Antibody mutations against a helix-turn-helix transcriptional regulator

The target is a helix-turn-helix transcriptional regulator from Eubacteriales: MISYKPLWKLLIDHNMTKTDLQRAIKCSSNTIGKMTRGETISMKNLIEICELFNCQLSDIAIIENDKKIIEND

The starting antibody Fv, numbered sequentially along each chain, is: VH: QVQLQQPGAELVKPGASVKLSCKASGYTSIRYTMNWVKQRPGQGLEWIGNIWVHFLFINYNERFKSKATLTVDTSSSTAYMQLSSLTSDDSAVYYCARQEQYNLELFYWGQGTLVTVSA VL: EIVMTQAAPSVPVTPGESVSISCRSSKSLLLSTGHQELYWFLQRPGQSPQLLIYRASNRASGVPDRFSGSGSGTAFTLRISRVEAEDVGVYYCLQRSVLQSTFGAGTKLELK

Predicted structure:
Amino acid sequence: MISYKPLWKLLIDHNMTKTDLQRAIKCSSNTIGKMTRGETISMKNLIEICELFNCQLSDIAIIENDKKIIEND
Amino acid sequence: QVQLQQPGAELVKPGASVKLSCKASGYTSIRYTMNWVKQRPGQGLEWIGNIWVHFLFINYNERFKSKATLTVDTSSSTAYMQLSSLTSDDSAVYYCARQEQYNLELFYWGQGTLVTVSA
Amino acid sequence: EIVMTQAAPSVPVTPGESVSISCRSSKSLLLSTGHQELYWFLQRPGQSPQLLIYRASNRASGVPDRFSGSGSGTAFTLRISRVEAEDVGVYYCLQRSVLQSTFGAGTKLELK
Repeated sequence: MISYKPLWKLLIDHNMTKTDLQRAIKCSSNTIGKMTRGETISMKNLIEICELFNCQLSDIAIIENDKKIIEND
Repeated sequence: QVQLQQPGAELVKPGASVKLSCKASGYTSIRYTMNWVKQRPGQGLEWIGNIWVHFLFINYNERFKSKATLTVDTSSSTAYMQLSSLTSDDSAVYYCARQEQYNLELFYWGQGTLVTVSA
Repeated sequence: EIVMTQAAPSVPVTPGESVSISCRSSKSLLLSTGHQELYWFLQRPGQSPQLLIYRASNRASGVPDRFSGSGSGTAFTLRISRVEAEDVGVYYCLQRSVLQSTFGAGTKLELK
């Protein structure tokens, strides 16, 4: 399951809102909504986010296990 | 190497506007930020704002939002800053400063434009 | 807004001495990527600023190795070993961690 938690932390580091991100990369509100819901987005959008922050894909998204299963470890 | 050309001086009247230019020469990409910086005589540097040119993403220092307007013409490799409603407080040297997106040590400055606002 | 504080407005120095110039930020500049967007510039009298240090500790190309940057989080230092007469000028720190960049007020390096 994809998680954009690293991206949300990076936005906080930069004092950026999700609206600022949308304004920067000129993506749709639906794209922001997908990331908020933990859904996949296009590789083009991921590349643009990495270019904006001069970072790598792993700095903005990670693969997470189901919390219900992991919580008992 | 990139060189940034700015006019040396502008003499303007209070209440008018001025549009300052910053022309890049040399082989360049569009993956850079163009920053604008104010320096009053004997004072420090104040960041006005920038454009992330690849994204056309513009950011302002809050104190300059109603004073400055930043634009870029990529076909002529020229960035512009318009200063509006000029007062004597706007008399300063204005620098353009360009930083490459992927080679952060490449940070170029123009020689500055001295803006003098006099009645 | 992140406020950048350079507490010393000037630092007198004799050529050959080593000096340190401090810069503090009102918020940590450490990004989750591990980078700190802290920059040092020198403005010599009558000249445009020039970059010395990028990302806190990296010397720009052509900058002598007597210049070094260090620090983390909210506290940063520019060190100049064996100061030369050409090092006279005003040193500014700049943060670019947030969208509104801010300069410190500057520290003037003066010969005694």

All the structures and binding effects here are predicted by computation, and none is measured.

1. We begin with heavy-chain Ile58Tyr and Asn59Thr in CDR-H2, plus light-chain Ser97Tyr in CDR-L3. Both original heavy-chain residues hydrogen-bond to target Arg23, the isoleucine through its backbone, and the serine's backbone bonds to target His14. Applied to the starting design, these mutations strongly disfavor predicted binding. No reliable pose emerges, so we can only suspect that the tyrosines crowd the interface.

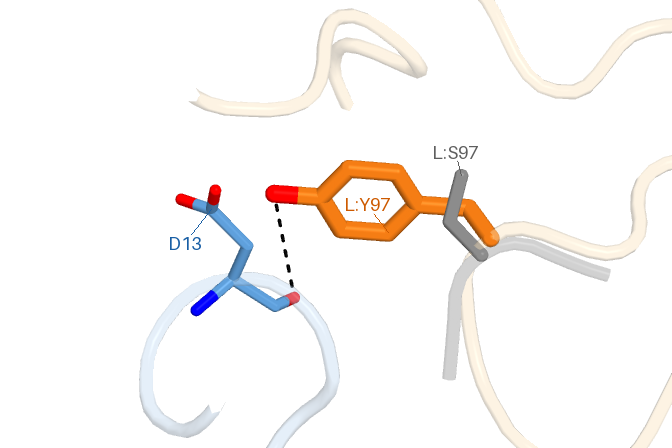
Light-chain Ser97Tyr is shown near target Asp13, with the old side chain gray, the new one orange and the target blue. Here and below, any dashes link polar atoms that lie close in one sampled model; some don't hold up in repeat predictions, and the text doesn't count them.

2. Again from the start, we take light-chain Lys27Ser, Leu31Ser and Ser32Leu in CDR-L1, with Leu99Ile in CDR-L3. Originally, the lysine hydrogen-bonds to target Ile12, Asp13 and Asn15, and the serine to target Asp13. Light-chain Leu31 rests on target Asp13 and His14, and light-chain Leu99 on target Met16. According to the prediction, this mutant binds far worse than the starting design. Its placement is uncertain, perhaps because three contacts around target Asp13 are disturbed at once.

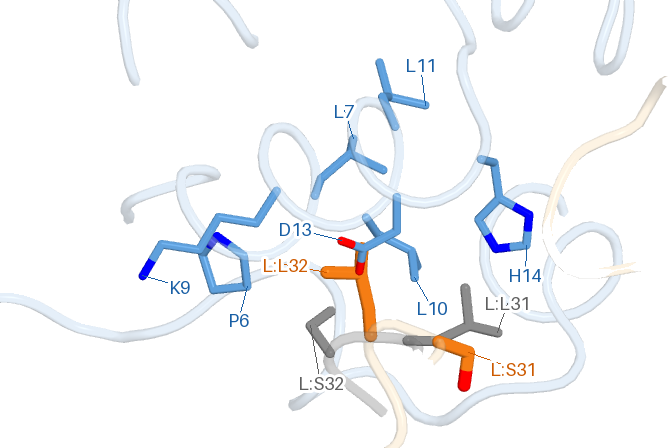
Light-chain Ser32Leu and Leu31Ser are overlaid on the earlier pose near target Leu10, Asp13 and His14.

3. Next come heavy-chain Tyr102Leu, in CDR-H3, and light-chain Val98Tyr, in CDR-L3. The original tyrosine lies against target Glu51 and Asn54, the valine against target His14 and Asn15. Computed affinity following these mutations turns out much lower than at the start. Both new side chains only graze the target, and CDR-H2 loses hydrogen bonds to target Arg23 and Glu51. Possibly a tyrosine is too large for the valine's place and shifts the whole antibody.

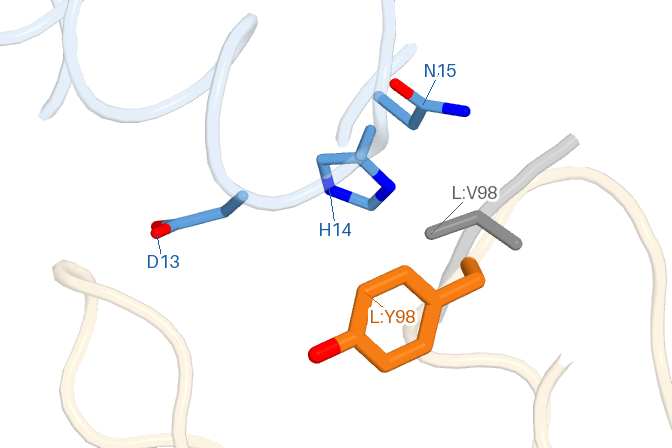
Light-chain Val98Tyr is shown with target Asp13, His14 and Asn15.

4. Now consider heavy-chain Phe55Trp and Gln101Leu with light-chain Leu99Met. The phenylalanine, in CDR-H2, covers target Ile25, Glu51 and Leu52. The glutamine, in CDR-H3, hydrogen-bonds to target Glu51 and Asn54, and the light-chain leucine meets target Met16. Applied to the starting design, this trio favors predicted binding, and it becomes the best design so far. The tryptophan extends its packing to target Ala24, Lys26 and Glu48, the methionine also reaches target Asp20, and the new leucine keeps the backbone bond to target Asn54. Broader packing plausibly outweighs the lost hydrogen bonds, though we cannot credit any one mutation.

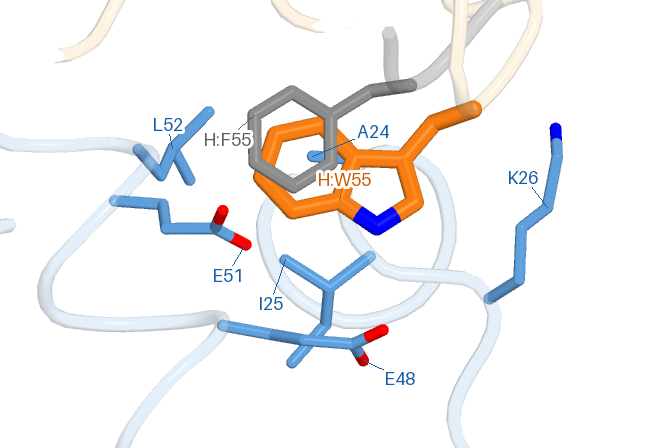
Heavy-chain Phe55Trp is shown among target Ala24, Ile25, Lys26, Glu48, Glu51 and Leu52.

5. On that new background, we try light-chain Leu31Ser, Arg55Thr and Val98Tyr. The leucine contacts target Asp13 and His14, and the arginine, in CDR-L2, hydrogen-bonds to target Phe53 and Asn54. The valine now nestles among target His14, Met16, Leu52 and Phe53. The modelled mutant binds far worse than the best design so far. It has no dependable pose, but threonine is probably too short for the arginine's bonds, and tyrosine again looks oversized.

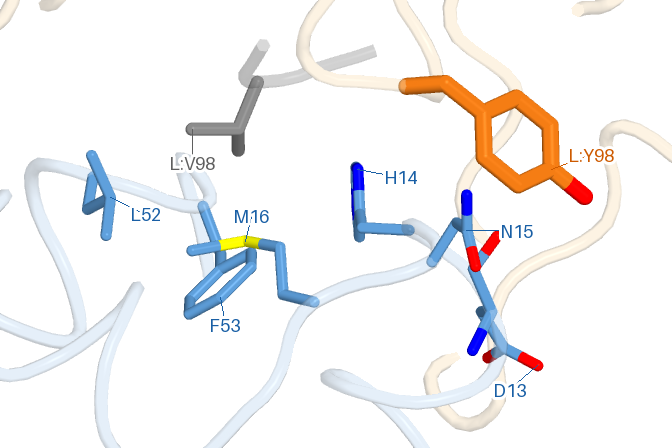
Light-chain Val98Tyr is overlaid on the earlier pose near target His14, Met16, Leu52 and Phe53.

6. Here we pair heavy-chain Arg31Pro, in CDR-H1, with light-chain Ser32Leu. The arginine forms a salt bridge with target Glu51, while the serine bonds to target Asp13 through both backbone and side chain. Predicted affinity comes out much lower than for the best design so far. Proline makes no lasting contact, and leucine touches target Pro6 but keeps only the backbone bond. Each mutation removes a partner for an acidic group, which likely explains the drop.

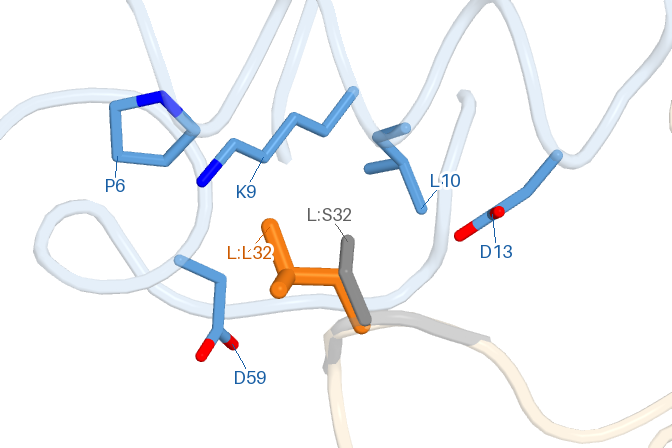
Light-chain Ser32Leu is shown near target Pro6 and Asp13.

7. This mutant combines heavy-chain Trp52Phe, Phe57Leu and Tyr102Asp with light-chain Leu31Met. In CDR-H2, the tryptophan rests on target Leu52 and the phenylalanine on target Arg23 and Ala24. The tyrosine hydrogen-bonds to target Glu51, and the light-chain leucine meets target Asp13 and His14. Applied to the best design so far, the set strongly disfavors computed binding. The new phenylalanine and methionine preserve their contacts, but the new leucine retains only target Ala24, and the aspartate disengages. An acid probably suits the neighborhood of target Glu51 poorly.

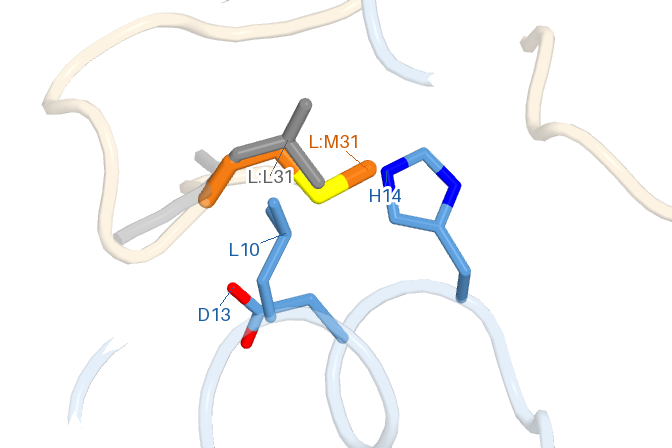
Light-chain Leu31Met is shown with target Leu10, Asp13 and His14.

8. Let's turn to heavy-chain Arg31Ile and light-chain Thr33Arg. The original arginine pairs with target Glu51, and the threonine, in CDR-L1, sits against target Leu10 and Asp59. According to the prediction, the mutant binds far worse than the best design so far. The new arginine gains a salt bridge to target Asp59 and touches target Cys55, but leaves target Leu10, while isoleucine merely brushes target Glu51. Apparently the new bridge cannot compensate for the old bridge and the lost packing.

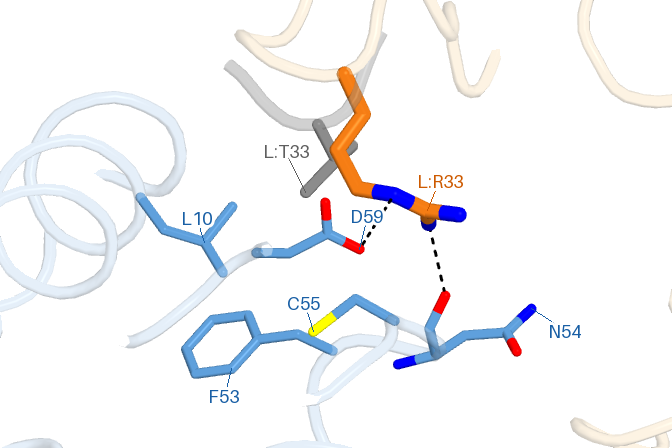
Light-chain Thr33Arg is shown near target Leu10, Cys55 and Asp59.

9. Then we have heavy-chain Leu56Val, in CDR-H2, and Leu101Ile, in CDR-H3. The first leucine scarcely reaches target Lys26, and the second bonds to target Asn54 through its backbone. Computed affinity turns out essentially unchanged, and the best design so far stays in place. Valine remains peripheral, while isoleucine keeps the bond and adds packing on target Glu51. Both positions seem to tolerate a similar aliphatic side chain.

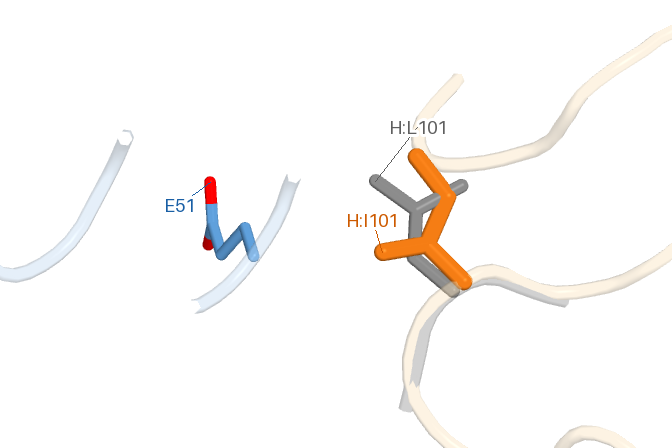
Heavy-chain Leu101Ile is shown beside target Glu51.

10. Now take heavy-chain Asn59Trp with light-chain Ser32Asn. The original asparagine by now only skims target Arg23, while the serine has its two bonds to target Asp13. Applied to the best design so far, this pair strongly disfavors predicted binding. Tryptophan makes little contact despite its size. The new asparagine reaches target Pro6 and Lys9, but only its backbone holds target Asp13. Polarity alone may not replace the serine's short, well-placed hydroxyl.

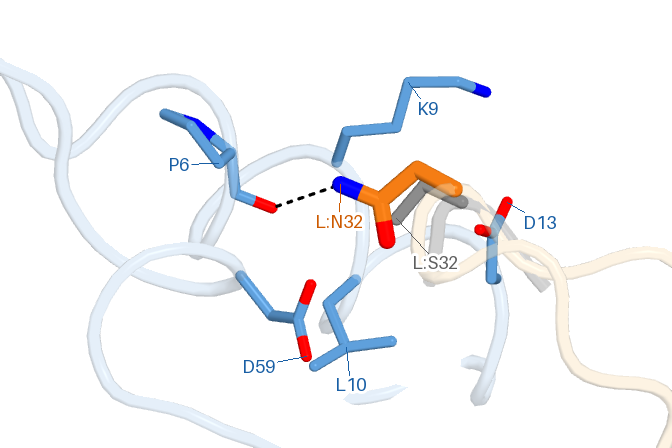
Light-chain Ser32Asn is shown with target Pro6, Lys9 and Asp13.

11. Heavy-chain Leu101Ile returns, joined by light-chain Leu31Ile and Met99Arg. The heavy-chain leucine bonds to target Asn54, the light-chain leucine contacts target Asp13 and His14, and the methionine lies on target Met16 and Asp20. This mutant is expected to bind far worse than the best design so far. Arginine adds a salt bridge to target Asp20 and the backbone bond to target Asn54 survives, but light-chain Ile31 loses target His14. Since heavy-chain Leu101Ile was tolerated earlier, suspicion falls on the light-chain pair.

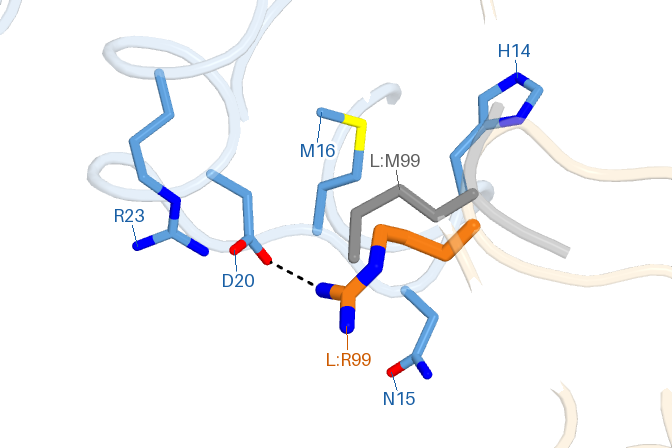
Light-chain Met99Arg is shown near target Met16 and Asp20.

12. We move to heavy-chain Trp52Leu, Leu56Phe and Phe57Leu, with light-chain Ser32Asp. The tryptophan covers target Leu52, the leucine grazes target Lys26, the phenylalanine meets target Arg23 and Ala24, and the serine bonds to target Asp13. Modelled affinity ends up much lower than for the best design so far. Both new leucines make only faint contact, the new phenylalanine makes no stable one, and the aspartate sits close to target Asp13. Thinner packing and charge repulsion probably both contribute.

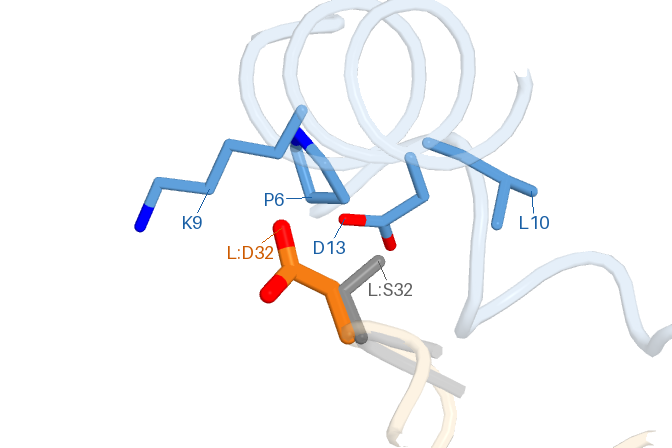
Light-chain Ser32Asp is shown near target Lys9 and Asp13.

13. Consider heavy-chain Phe57Arg with light-chain Thr33Val. The phenylalanine lies on target Arg23 and Ala24, the threonine on target Leu10 and Asp59. Applied to the best design so far, these mutations strongly disfavor computed binding. Valine keeps the threonine's contacts, whereas arginine, still touching target Ala24, brings its positive charge beside target Arg23. That repulsion, along with the missing ring, is the likelier cause.

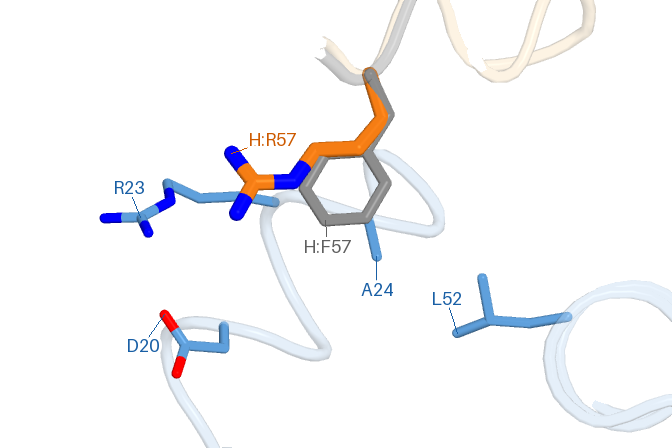
Heavy-chain Phe57Arg is shown near target Arg23, Ala24 and Leu52.

14. Here are heavy-chain Ile30Thr, in CDR-H1, and His54Lys, in CDR-H2. The isoleucine has no persistent target contact, and the histidine only brushes target Glu51. According to the prediction, this mutant binds better than the best design so far, and we carry both mutations forward. Threonine stays off the target, but lysine forms salt bridges with target Glu48 and Glu51. A long, positive side chain suits this acidic pair and probably drives the gain, though it is not tested alone.

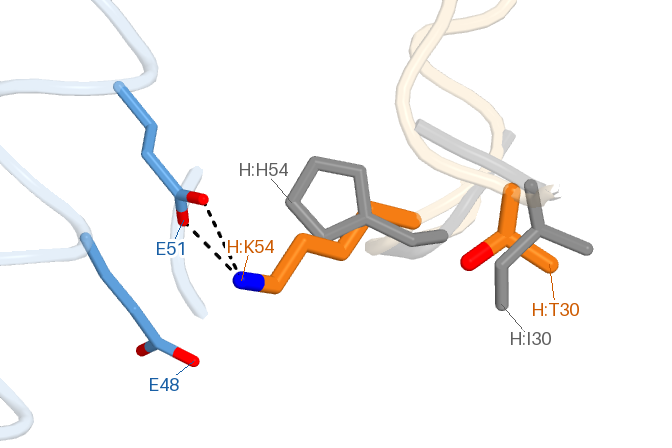
Heavy-chain His54Lys and Ile30Thr are shown with target Glu48 and Glu51.

15. To that design we add heavy-chain Arg31Lys, Trp52Tyr and Tyr102Leu, plus light-chain Ser57Thr in CDR-L2. The arginine bridges to target Glu51, the tryptophan rests on target Leu52, the tyrosine now hardly reaches target Asn54, and the serine has no regular contact. Predicted affinity turns out higher, making this the best design so far. Lysine keeps the salt bridge, the new tyrosine keeps target Leu52, and threonine stays clear. Leucine fits against target Glu51 and Asn54, bonding to the latter through its backbone. That closer fit may help, and it suggests that the same mutation suffered in mutant 3 from its partner or its background.

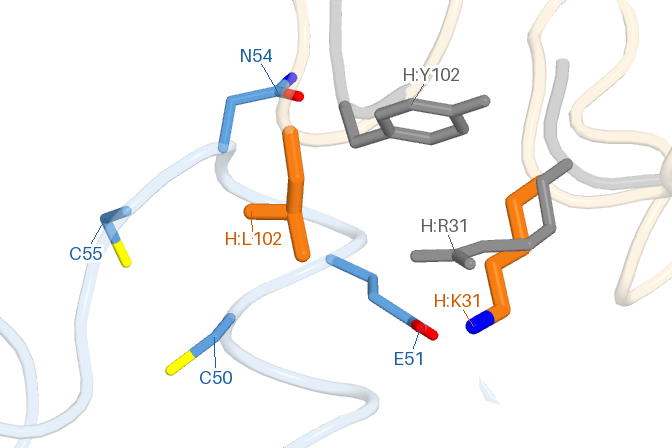
Heavy-chain Tyr102Leu and Arg31Lys are shown near target Glu51 and Asn54.

16. From there we try heavy-chain Leu104Arg, in CDR-H3, and light-chain Leu31Ala. The heavy-chain leucine contacts target Asn54, and the light-chain leucine spans target Leu10, Asp13 and His14. Applied to the best design so far, the pair disfavors predicted binding, and we leave it behind. Arginine still meets target Asn54, but alanine only grazes target Asp13, and light-chain Arg55 and Val98 each lose a hydrogen bond. Shrinking the light-chain leucine probably leaves a gap.

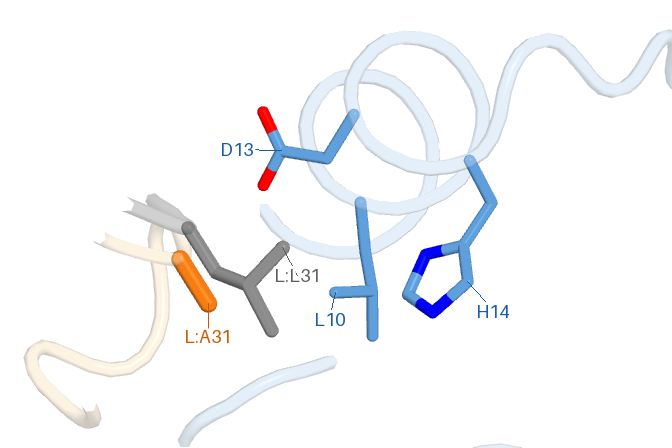
Light-chain Leu31Ala is shown with target Leu10, Asp13 and His14.

The overall best is mutant 15, which includes the mutations of mutants 4 and 14 and is predicted to bind far better than the start, in a confidently modelled pose: VH: QVQLQQPGAELVKPGASVKLSCKASGYTSTKYTMNWVKQRPGQGLEWIGNIYVKWLFINYNERFKSKATLTVDTSSSTAYMQLSSLTSDDSAVYYCARQELLNLELFYWGQGTLVTVSA VL: EIVMTQAAPSVPVTPGESVSISCRSSKSLLLSTGHQELYWFLQRPGQSPQLLIYRATNRASGVPDRFSGSGSGTAFTLRISRVEAEDVGVYYCLQRSVMQSTFGAGTKLELK

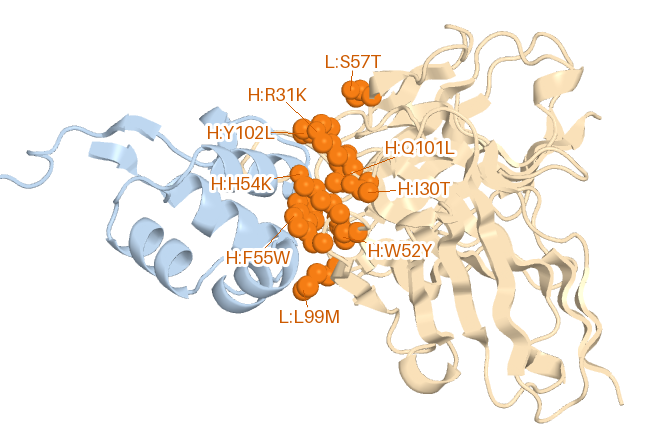
The final complex has the target in pale blue, the antibody in pale orange and the mutated side chains as orange spheres.

So what does this target want, bearing in mind that the mutations always come in groups? The predictions favor positive charge facing target Glu48 and Glu51, supplied by heavy-chain Lys31 and Lys54. They favor aromatic rings at heavy-chain 52, 55 and 57 over the patch around target Ala24, Ile25 and Leu52. Aliphatic side chains at heavy-chain 101, 102 and 104 suit target Glu51 and Asn54, with light-chain Arg55 adding hydrogen bonds to the target backbone nearby.

On the light chain, the predictions favor a close fit: Leu31 against target Leu10, Asp13 and His14, Ser32 bonding to target Asp13, and Thr33 against target Leu10 and Asp59. Compact light-chain Val98 sits among target His14, Met16, Leu52 and Phe53, and flexible light-chain Met99 lies along target Met16 and Asp20.

They argue against replacing light-chain Leu31 or Ser32, putting tyrosine at light-chain 98, or removing the charge at heavy-chain 31. They also discourage acids beside target Asp13 or Glu51 and arginine beside target Arg23. And an extra salt bridge is no guarantee: those to target Asp20 and Asp59 both appear in mutants predicted to bind far worse.